Nanobody edits against a Bacteroidales nucleotidyltransferase

The target is a nucleotidyltransferase from Bacteroidales: MKLIELNLQRILDLCRKHKVKTLSVFGSILTDRFNDQSDVDLLVDFEPIDHDTFDYVGNYFDLKDSLEQLFNRKVDLIEYGKNLNPIFKALVDKKKQLIYG

The starting nanobody, numbered sequentially rather than by an antibody scheme: QVQLVESGGGLVQAGGSLRLSCAASGSGISVKLMGWYRQAPGKQREVVATSDPLGYANYADSVKGRFTISRDNDKNTVDLQMNNLKPEDTADYYCRAHIFSDDSPGEDYWGQGTQVTVSS

The predicted pose of the binder on its target:
């Protein structure tokens, strides 16, 4: 996971700025198939927010854009929670790696 | 295949109104996060309004009180009602959505854009 290690401090800064509770990697980045054309697959869970004072949707999109700029590639930023497909969640829970939180 | 299509742009006099619409189409889709962005010539794209699945809406300070975002989850549409338009609102307007489908736990999509021109 050279890409994560090289950018770790900036990733942590983005997580704090965007009220991330946890951030994990999954998918090809954890395998030998990861290359310069691979997307970065991330699972995000956010801290609870005050809907009256905090733009959740804007925050999500801003974080995604910032991560894509940082990694110079597409980022699949997937919210980790109760709405996640149960079969997908079970598979990713076995093979994800926490990077923040 | 998921697509976002904007409509409703055009030329309007200052003080006038326009309603933009964004329709999401595709098999087995669920639209979660939606927003309108705009980009004026020579400027960076900026967020205008956002809508979450719980019905919370947020607006840029420059449009508060004049613009209203609304969504229809049954039709997978998000509209932007723009009232009391000013020349400064002239821009290309883009719809953005984070959409779940049968084959994906979530991807972001952009529409092609619709031009709004506000003349004095």
């Amino acid at each position: 996971m050279k890409l994560i290690e090289l950018n770790l401090q900036r990733i942590l800064d983005l997580c704090r700025k965007h009220k991330v509770k946890t951030l994990s990697v999954f998918g090809s980045i954890l395998t030998d198939r990861f290359n310069d054309q691979s997307d970065v697959d991330l699972l995000v869970d956010f801290e609870p927010i005050d809907h009256d004072t905090f733009d959740y949707v804007g925050n999500y999109f801003d974080l995604k854009d910032s991560l894509e700029q940082l990694f110079n590639r597409k980022v699949d930023l997937i919210e980790y929670g109760k709405n996640l497909n149960p079969i997908f969640k079970a598979l990713v829970d076995k093979k994800k790696q926490l990077i923040y939180g | 295949q998921v697509q976002l299509v904007e409509s409703g742009g055009g030329l309007v006099q200052a003080g006038g109104s326009l309603r933009l619409s964004c329709a999401a189409s595709g098999s087995g889709i669920s639209v979660k996060l939606m927003g309108w962005y705009r980009q004026a010539p020579g400027k960076q794209r900026e967020v205008v309004a956002t809508s979450d699945p719980l019905g919370y809406a947020n607006y840029a300070d420059s449009v508060k009180g004049r613009f209203t975002i609304s969504r229809d989850n049954d039709k997978n549409t998000v509209d932007l009602q723009m009232n009391n338009l000013k020349p400064e609102d002239t821009a290309d307007y883009y719809c953005r959505a984070h959409i779940f489908s049968d084959d994906s736990p979530g991807e972001d999509y952009w529409g092609q854009g619709t031009q709004v021109t506000v003349s004095s």

Every structure and effect on binding described here comes from computation, not experiment.

With H98L, does the binder hold the target more firmly than the starting design does? Prediction: yes, more firmly. In CDR3, H98 packs against the target's helical Y60 and F61 and hydrogen-bonds to Y60. Leucine keeps the packing without the bond, while binder D108 loses contact with F61. This aromatic patch seems to value a nonpolar partner above that hydrogen bond. The mutant becomes the template, the best design so far and the base for further edits.

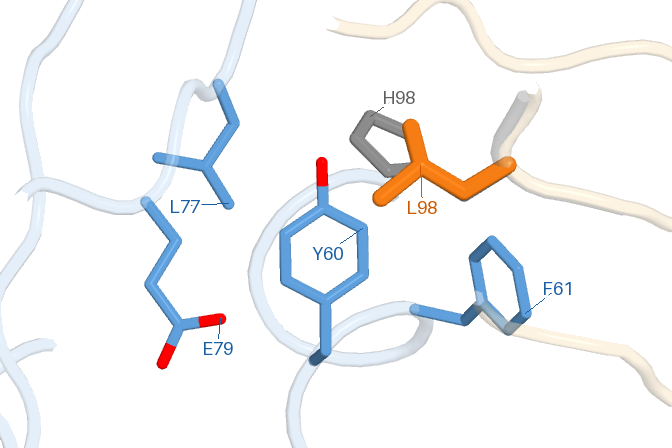
H98L beside target Y60 and F61, with the old side chain gray, the new one orange and target residues blue. Here and below, any dashes link polar atoms that lie close in one sampled model; the discussion ignores those that don't recur across predictions.

Does D52N/R96G improve binding? Prediction: no, it makes binding far worse. In the template, D52 in CDR2 hydrogen-bonds to target H51, and R96 in CDR3 lies against F61 and forms a salt bridge with D65. The mutant cannot be placed on the target with confidence. Glycine removes the arginine side chain and asparagine removes a charge, so either edit could be responsible. Neither is kept.

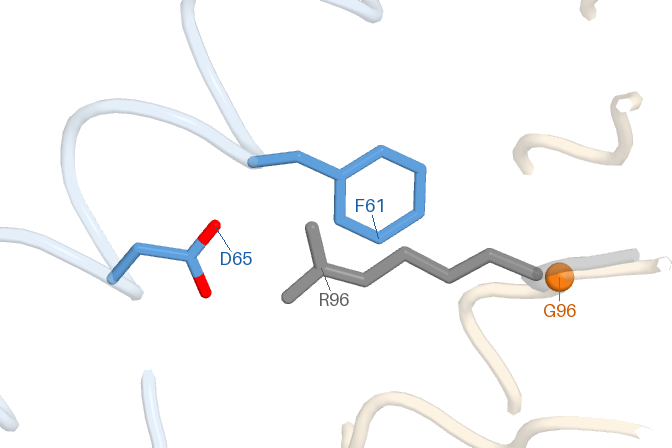
R96G, with the mutant laid onto the template's pose, near target F61 and D65.

In which direction does L33V push binding? Prediction: sharply downward. L33 in CDR1 nestles among four residues of a target helix: Y56, V57, Y60 and F61. With valine, no reliable pose emerges. Valine is also nonpolar, but it is shorter and branches nearer the backbone, so it probably cannot fill the same space. L33 stays.

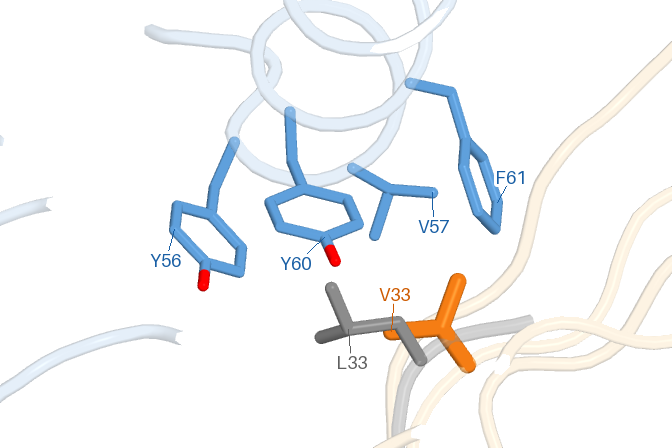
L33V among target Y56, V57, Y60 and F61.

Is the effect of N58H on affinity positive, negative, or null? Prediction: positive. N58 in CDR2 touches only target D55. Histidine lies along T53, F54 and D55 and hydrogen-bonds to the backbone of H51 and F54, while binder Y56 gains contact with target D52. A small ring that both packs and bonds appears well suited to a loop with exposed backbone. N58H joins the template.

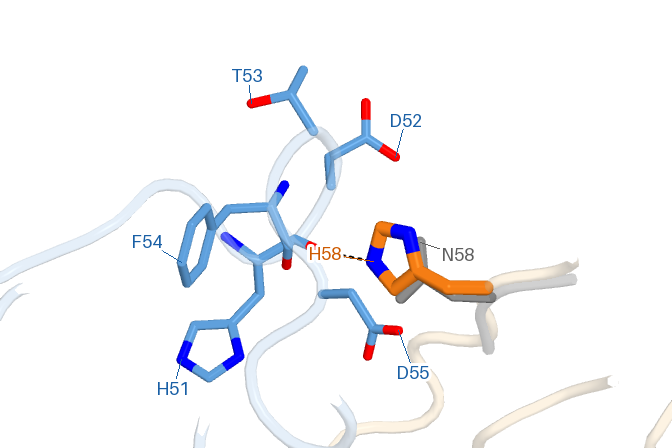
N58H beside the target loop from H51 to D55.

Does K32H give the binder a firmer grip? Prediction: yes, a firmer one. K32 in CDR1 has no lasting contact with the target, whereas histidine hydrogen-bonds to E79 on a strand. Binder F100 also comes to rest against target N83. Lysine could pair with glutamate in principle, but the less flexible histidine may hold its donor in place better. The edit is carried forward.

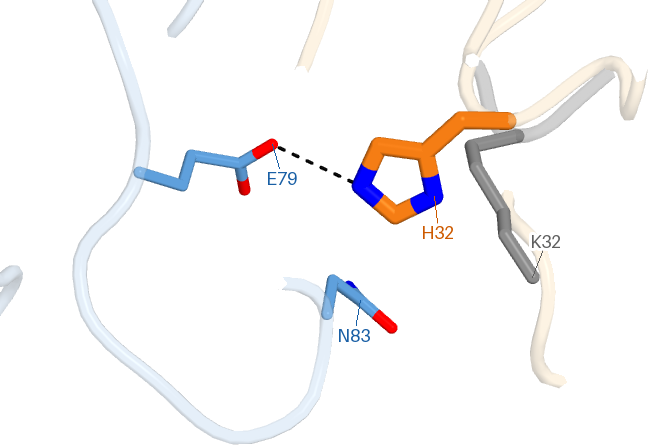
K32H near target E79 and N83.

Does T50I strengthen binding? Prediction: no, it weakens binding greatly. T50 in CDR2 hydrogen-bonds to target D55 and packs against D55 and V57. Isoleucine has no hydroxyl and touches V57 and F61 instead. Its neighbors rearrange: binder H58 now bonds to D55, but the bonds from binder H32 to E79 and from binder D52 to H51 disappear. A small polar side chain may be needed here to seat the surrounding loops, and the template keeps T50.

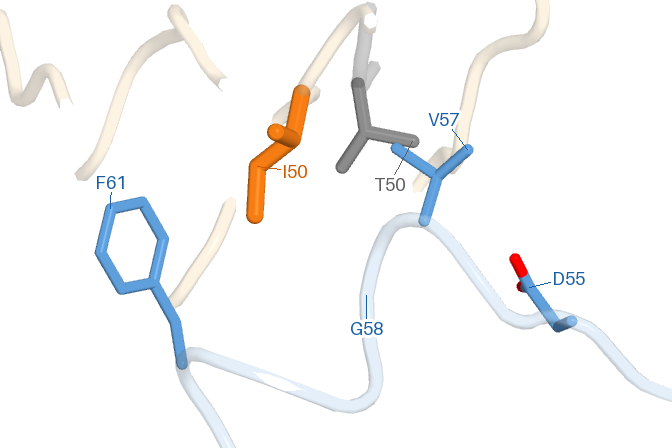
T50I near target D55, V57 and F61.

Which way does M34A/D102L move binding? Prediction: upward. M34 in CDR1 only grazes target V57, and alanine grazes V57 and F61. Position 102 in CDR3 makes no consistent contact as either aspartate or leucine. Elsewhere, binder L54 leaves target H51 and binder D108 is clear of F61, a contact it can make in the template. These contacts do not explain the gain, and this mutant alone cannot assign it to one edit. Both enter the template.

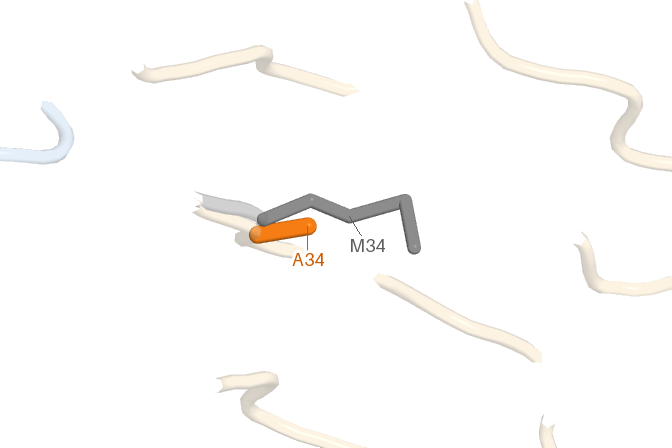
M34A, with no target residue close enough to be drawn.

Is the effect of G106L positive, negative, or null? Prediction: negative. G106 in CDR3 just brushes target I78, and leucine just brushes E79. The added bulk gains little, while neighboring P105 loses its packing against target I78 and F88, and binder H58 loses T53. Glycine allows backbone shapes that other residues resist, and it may be what lets the proline settle. G106 remains.

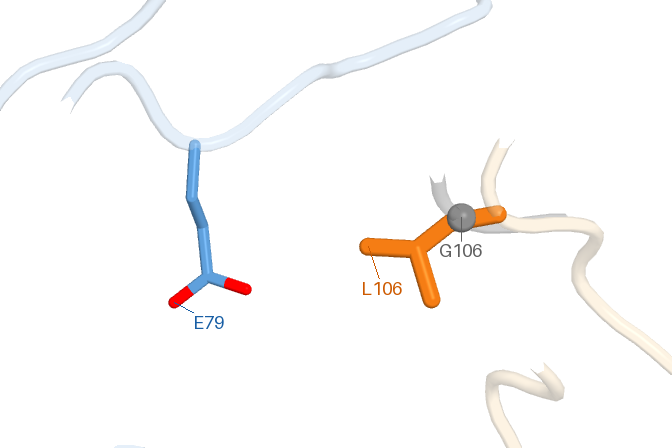
G106L near target E79.

With L33R/P105L, does the binder hold on more firmly? Prediction: no, far less firmly. R33 still touches L33's four partners on the target helix, and adds a hydrogen bond to Y56 and a salt bridge with E79. L105 touches I78 and F88, as proline does. However, binder H32 loses its bond to E79, and CDR2 loses contact with target D52 and T53. Burying a charge among nonpolar residues could be costly, as could giving up proline's rigidity, and the two effects cannot be separated here. Both edits are dropped.

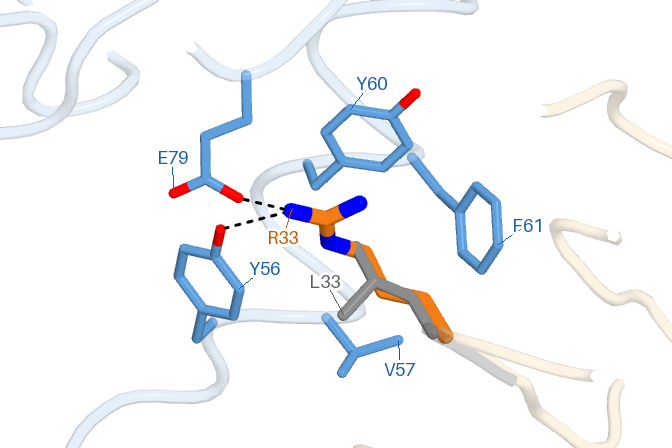
L33R among target Y56, V57, Y60, F61 and E79.

Does G106F improve binding? Prediction: no, it makes binding worse. Phenylalanine does pack against target I78, which glycine hardly reaches. Yet P105 again comes away from I78 and F88, and binder H58 from T53. Two different bulky residues now have the same side effects, supporting the idea that this part of CDR3 needs glycine's small size or backbone freedom. The template is unchanged.

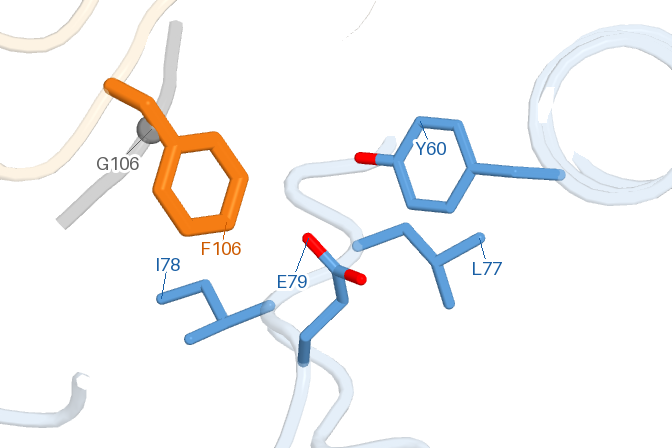
G106F near target Y60, L77, I78 and E79.

In which direction does Y56R/L102D push binding? Prediction: nowhere much; it stays put. The binder's Y56 in CDR2 rests against target H51 and D52, while arginine keeps only H51, and binder H58 slips off T53. Position 102, restored to aspartate, still has no steady partner. Either both edits matter little or their effects cancel. The template stands.

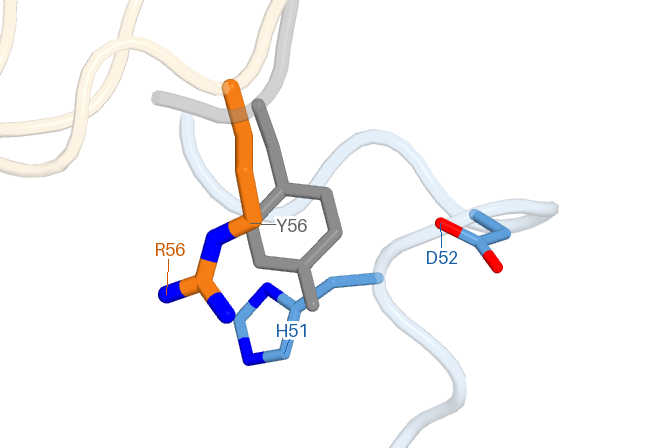
Y56R beside target H51 and D52.

Is the effect of Y56R alone positive, negative, or null? Prediction: about null. Arginine again touches target H51 but not D52, and the T53 contact is again lost, so those two contacts appear dispensable. Since the outcome is similar with leucine or aspartate at 102, M34A is the likelier source of the earlier M34A/D102L gain, though it is not tested alone. The template retains Y56.

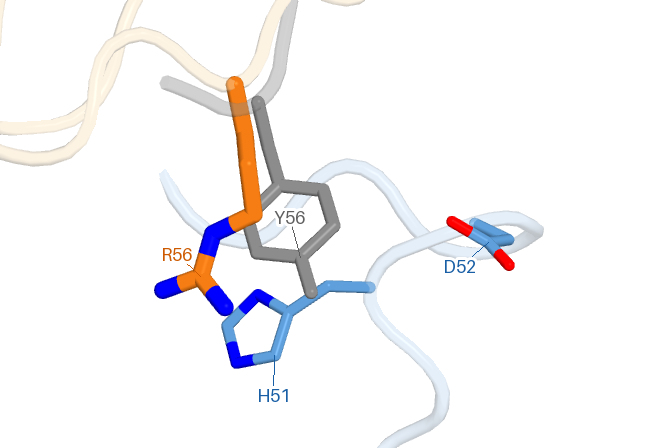
Y56R, as a single edit, beside target H51 and D52.

Does H58Y tighten the binder's hold? Prediction: no, it loosens it. Tyrosine touches only target D55, giving up histidine's packing on T53 and F54 and both backbone hydrogen bonds. Binder Y56 also loses target D52, although D108 regains F61. An aromatic ring alone is apparently not enough: histidine's size and the placement of its nitrogens probably make the fit. H58 stays.

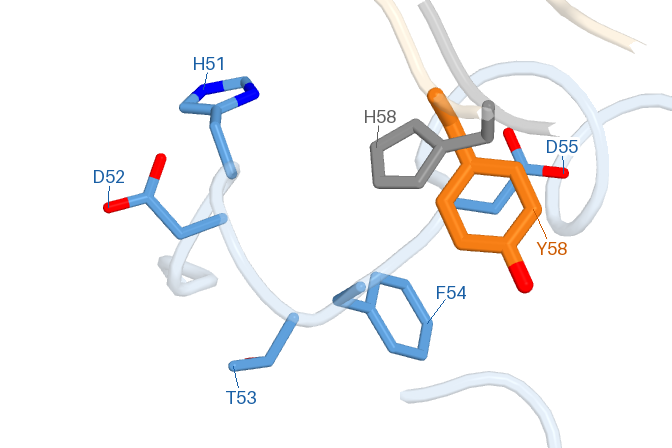
H58Y beside target H51, D52, T53, F54 and D55.

Does T50R improve binding? Prediction: no, it makes binding worse. Arginine replaces threonine's hydrogen bond to target D55 with salt bridges to D55 and D62, and packs against V57 and G58. Those pairings look attractive, but fitting a long charged side chain here may cost more than they return. As with isoleucine, a larger residue fares worse than threonine, which is kept.

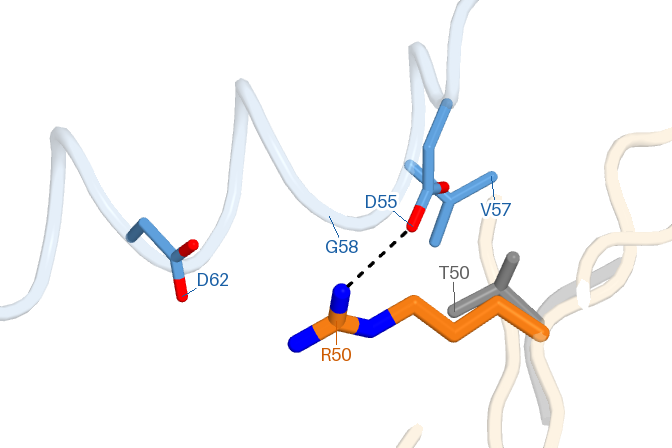
T50R near target D55, V57, G58 and D62.

Which way does D108E move binding? Prediction: neither way appreciably. D108 in CDR3 packs against the target's helical K64 and forms a salt bridge with it, while lying near the like-charged D65. Glutamate keeps both K64 interactions and is no longer close to D65, with no clear benefit. The site seems to accept an acid of either length. D108 remains in the template.

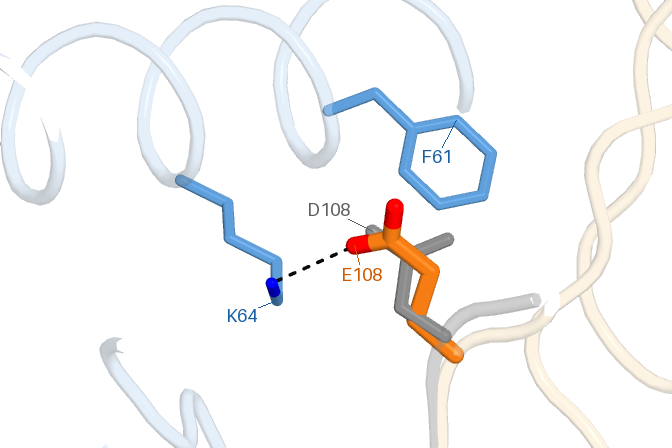
D108E near target F61 and K64.

Is the effect of H58D/A97Y on affinity positive, negative, or null? Prediction: negative. Aspartate loses histidine's backbone bonds and touches only target D55, placing one negative charge beside another. Binder Y56 also loses target D52. Position 97 in CDR3 only skims F61, whether alanine or tyrosine. H58D is a plausible cause, given the result with H58Y, but the bulk of A97Y could contribute. Neither edit is adopted.

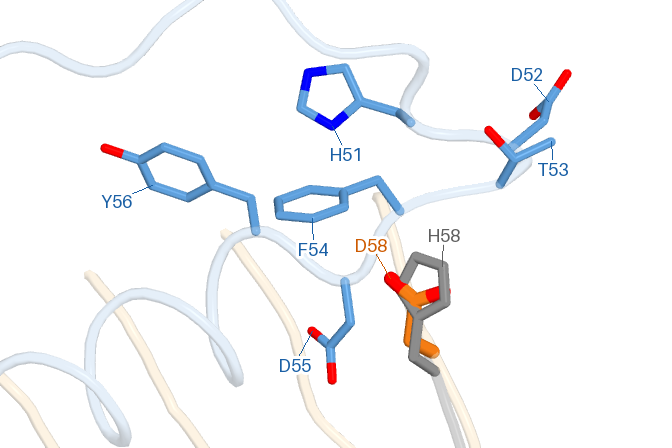
H58D beside the target stretch from H51 to Y56.

With R96K, does the binder hold the target more firmly? Prediction: no, less firmly. Lysine preserves the packing on target F61 and the salt bridge with D65, and no longer sits close to the like-charged K64. However, binder P105 loses F88 and binder H58 loses T53. The local contacts do not explain the decline, though arginine's broad, flat tip may brace CDR3 better. R96 stays.

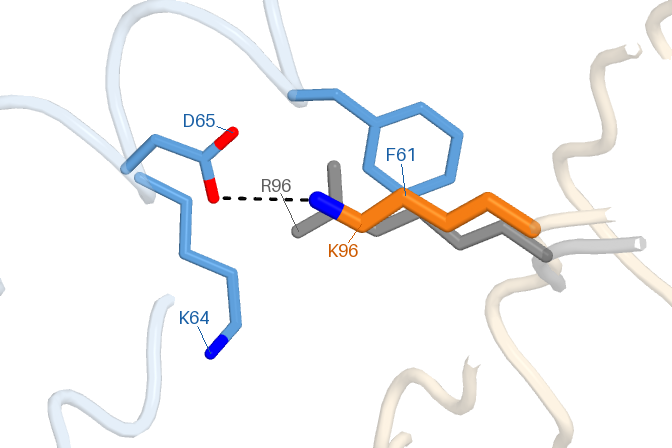
R96K near target F61, K64 and D65.

The best design overall carries K32H/M34A/N58H/H98L/D102L. It has a confidently modeled interface and is predicted to bind far better than the starting nanobody.

Its sequence is: QVQLVESGGGLVQAGGSLRLSCAASGSGISVHLAGWYRQAPGKQREVVATSDPLGYAHYADSVKGRFTISRDNDKNTVDLQMNNLKPEDTADYYCRALIFSLDSPGEDYWGQGTQVTVSS

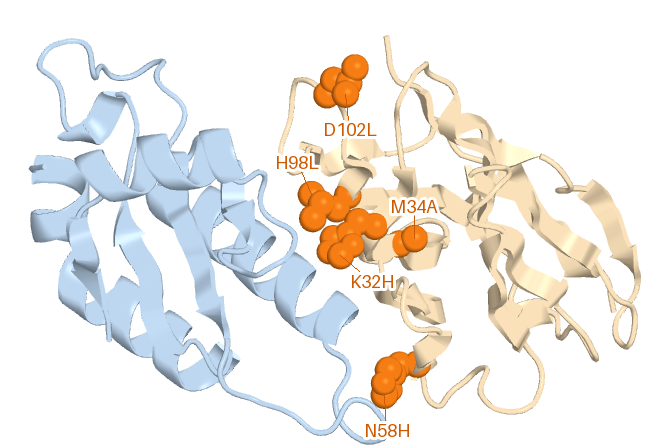
The final complex, with the target pale blue, the binder pale orange and side chains that differ from the start as orange spheres.

On the target's helical patch of Y56, V57, Y60 and F61, the predictions favor nonpolar side chains with enough reach, namely leucines at binder positions 33 and 98. Along the target loop from H51 to D55, they favor compact hydrogen-bonding residues: T50 for D55, and H58 for the backbone. Around this core, they favor H32 facing target E79, arginine at 96 facing D65, and either acid at 108 facing K64. Binder E107 pairs with target K74 but is never varied. P105 covers target I78 and F88, apparently helped by glycine at 106. Alanine at 34 is probably useful, while positions 56 and 102 tolerate the alternatives tried.

The predictions argue against shortening L33, enlarging T50 or G106, replacing H58, or exchanging R96 even for lysine. Extra salt bridges or packing do not by themselves raise predicted affinity, especially when they come at the expense of contacts that neighboring residues already make.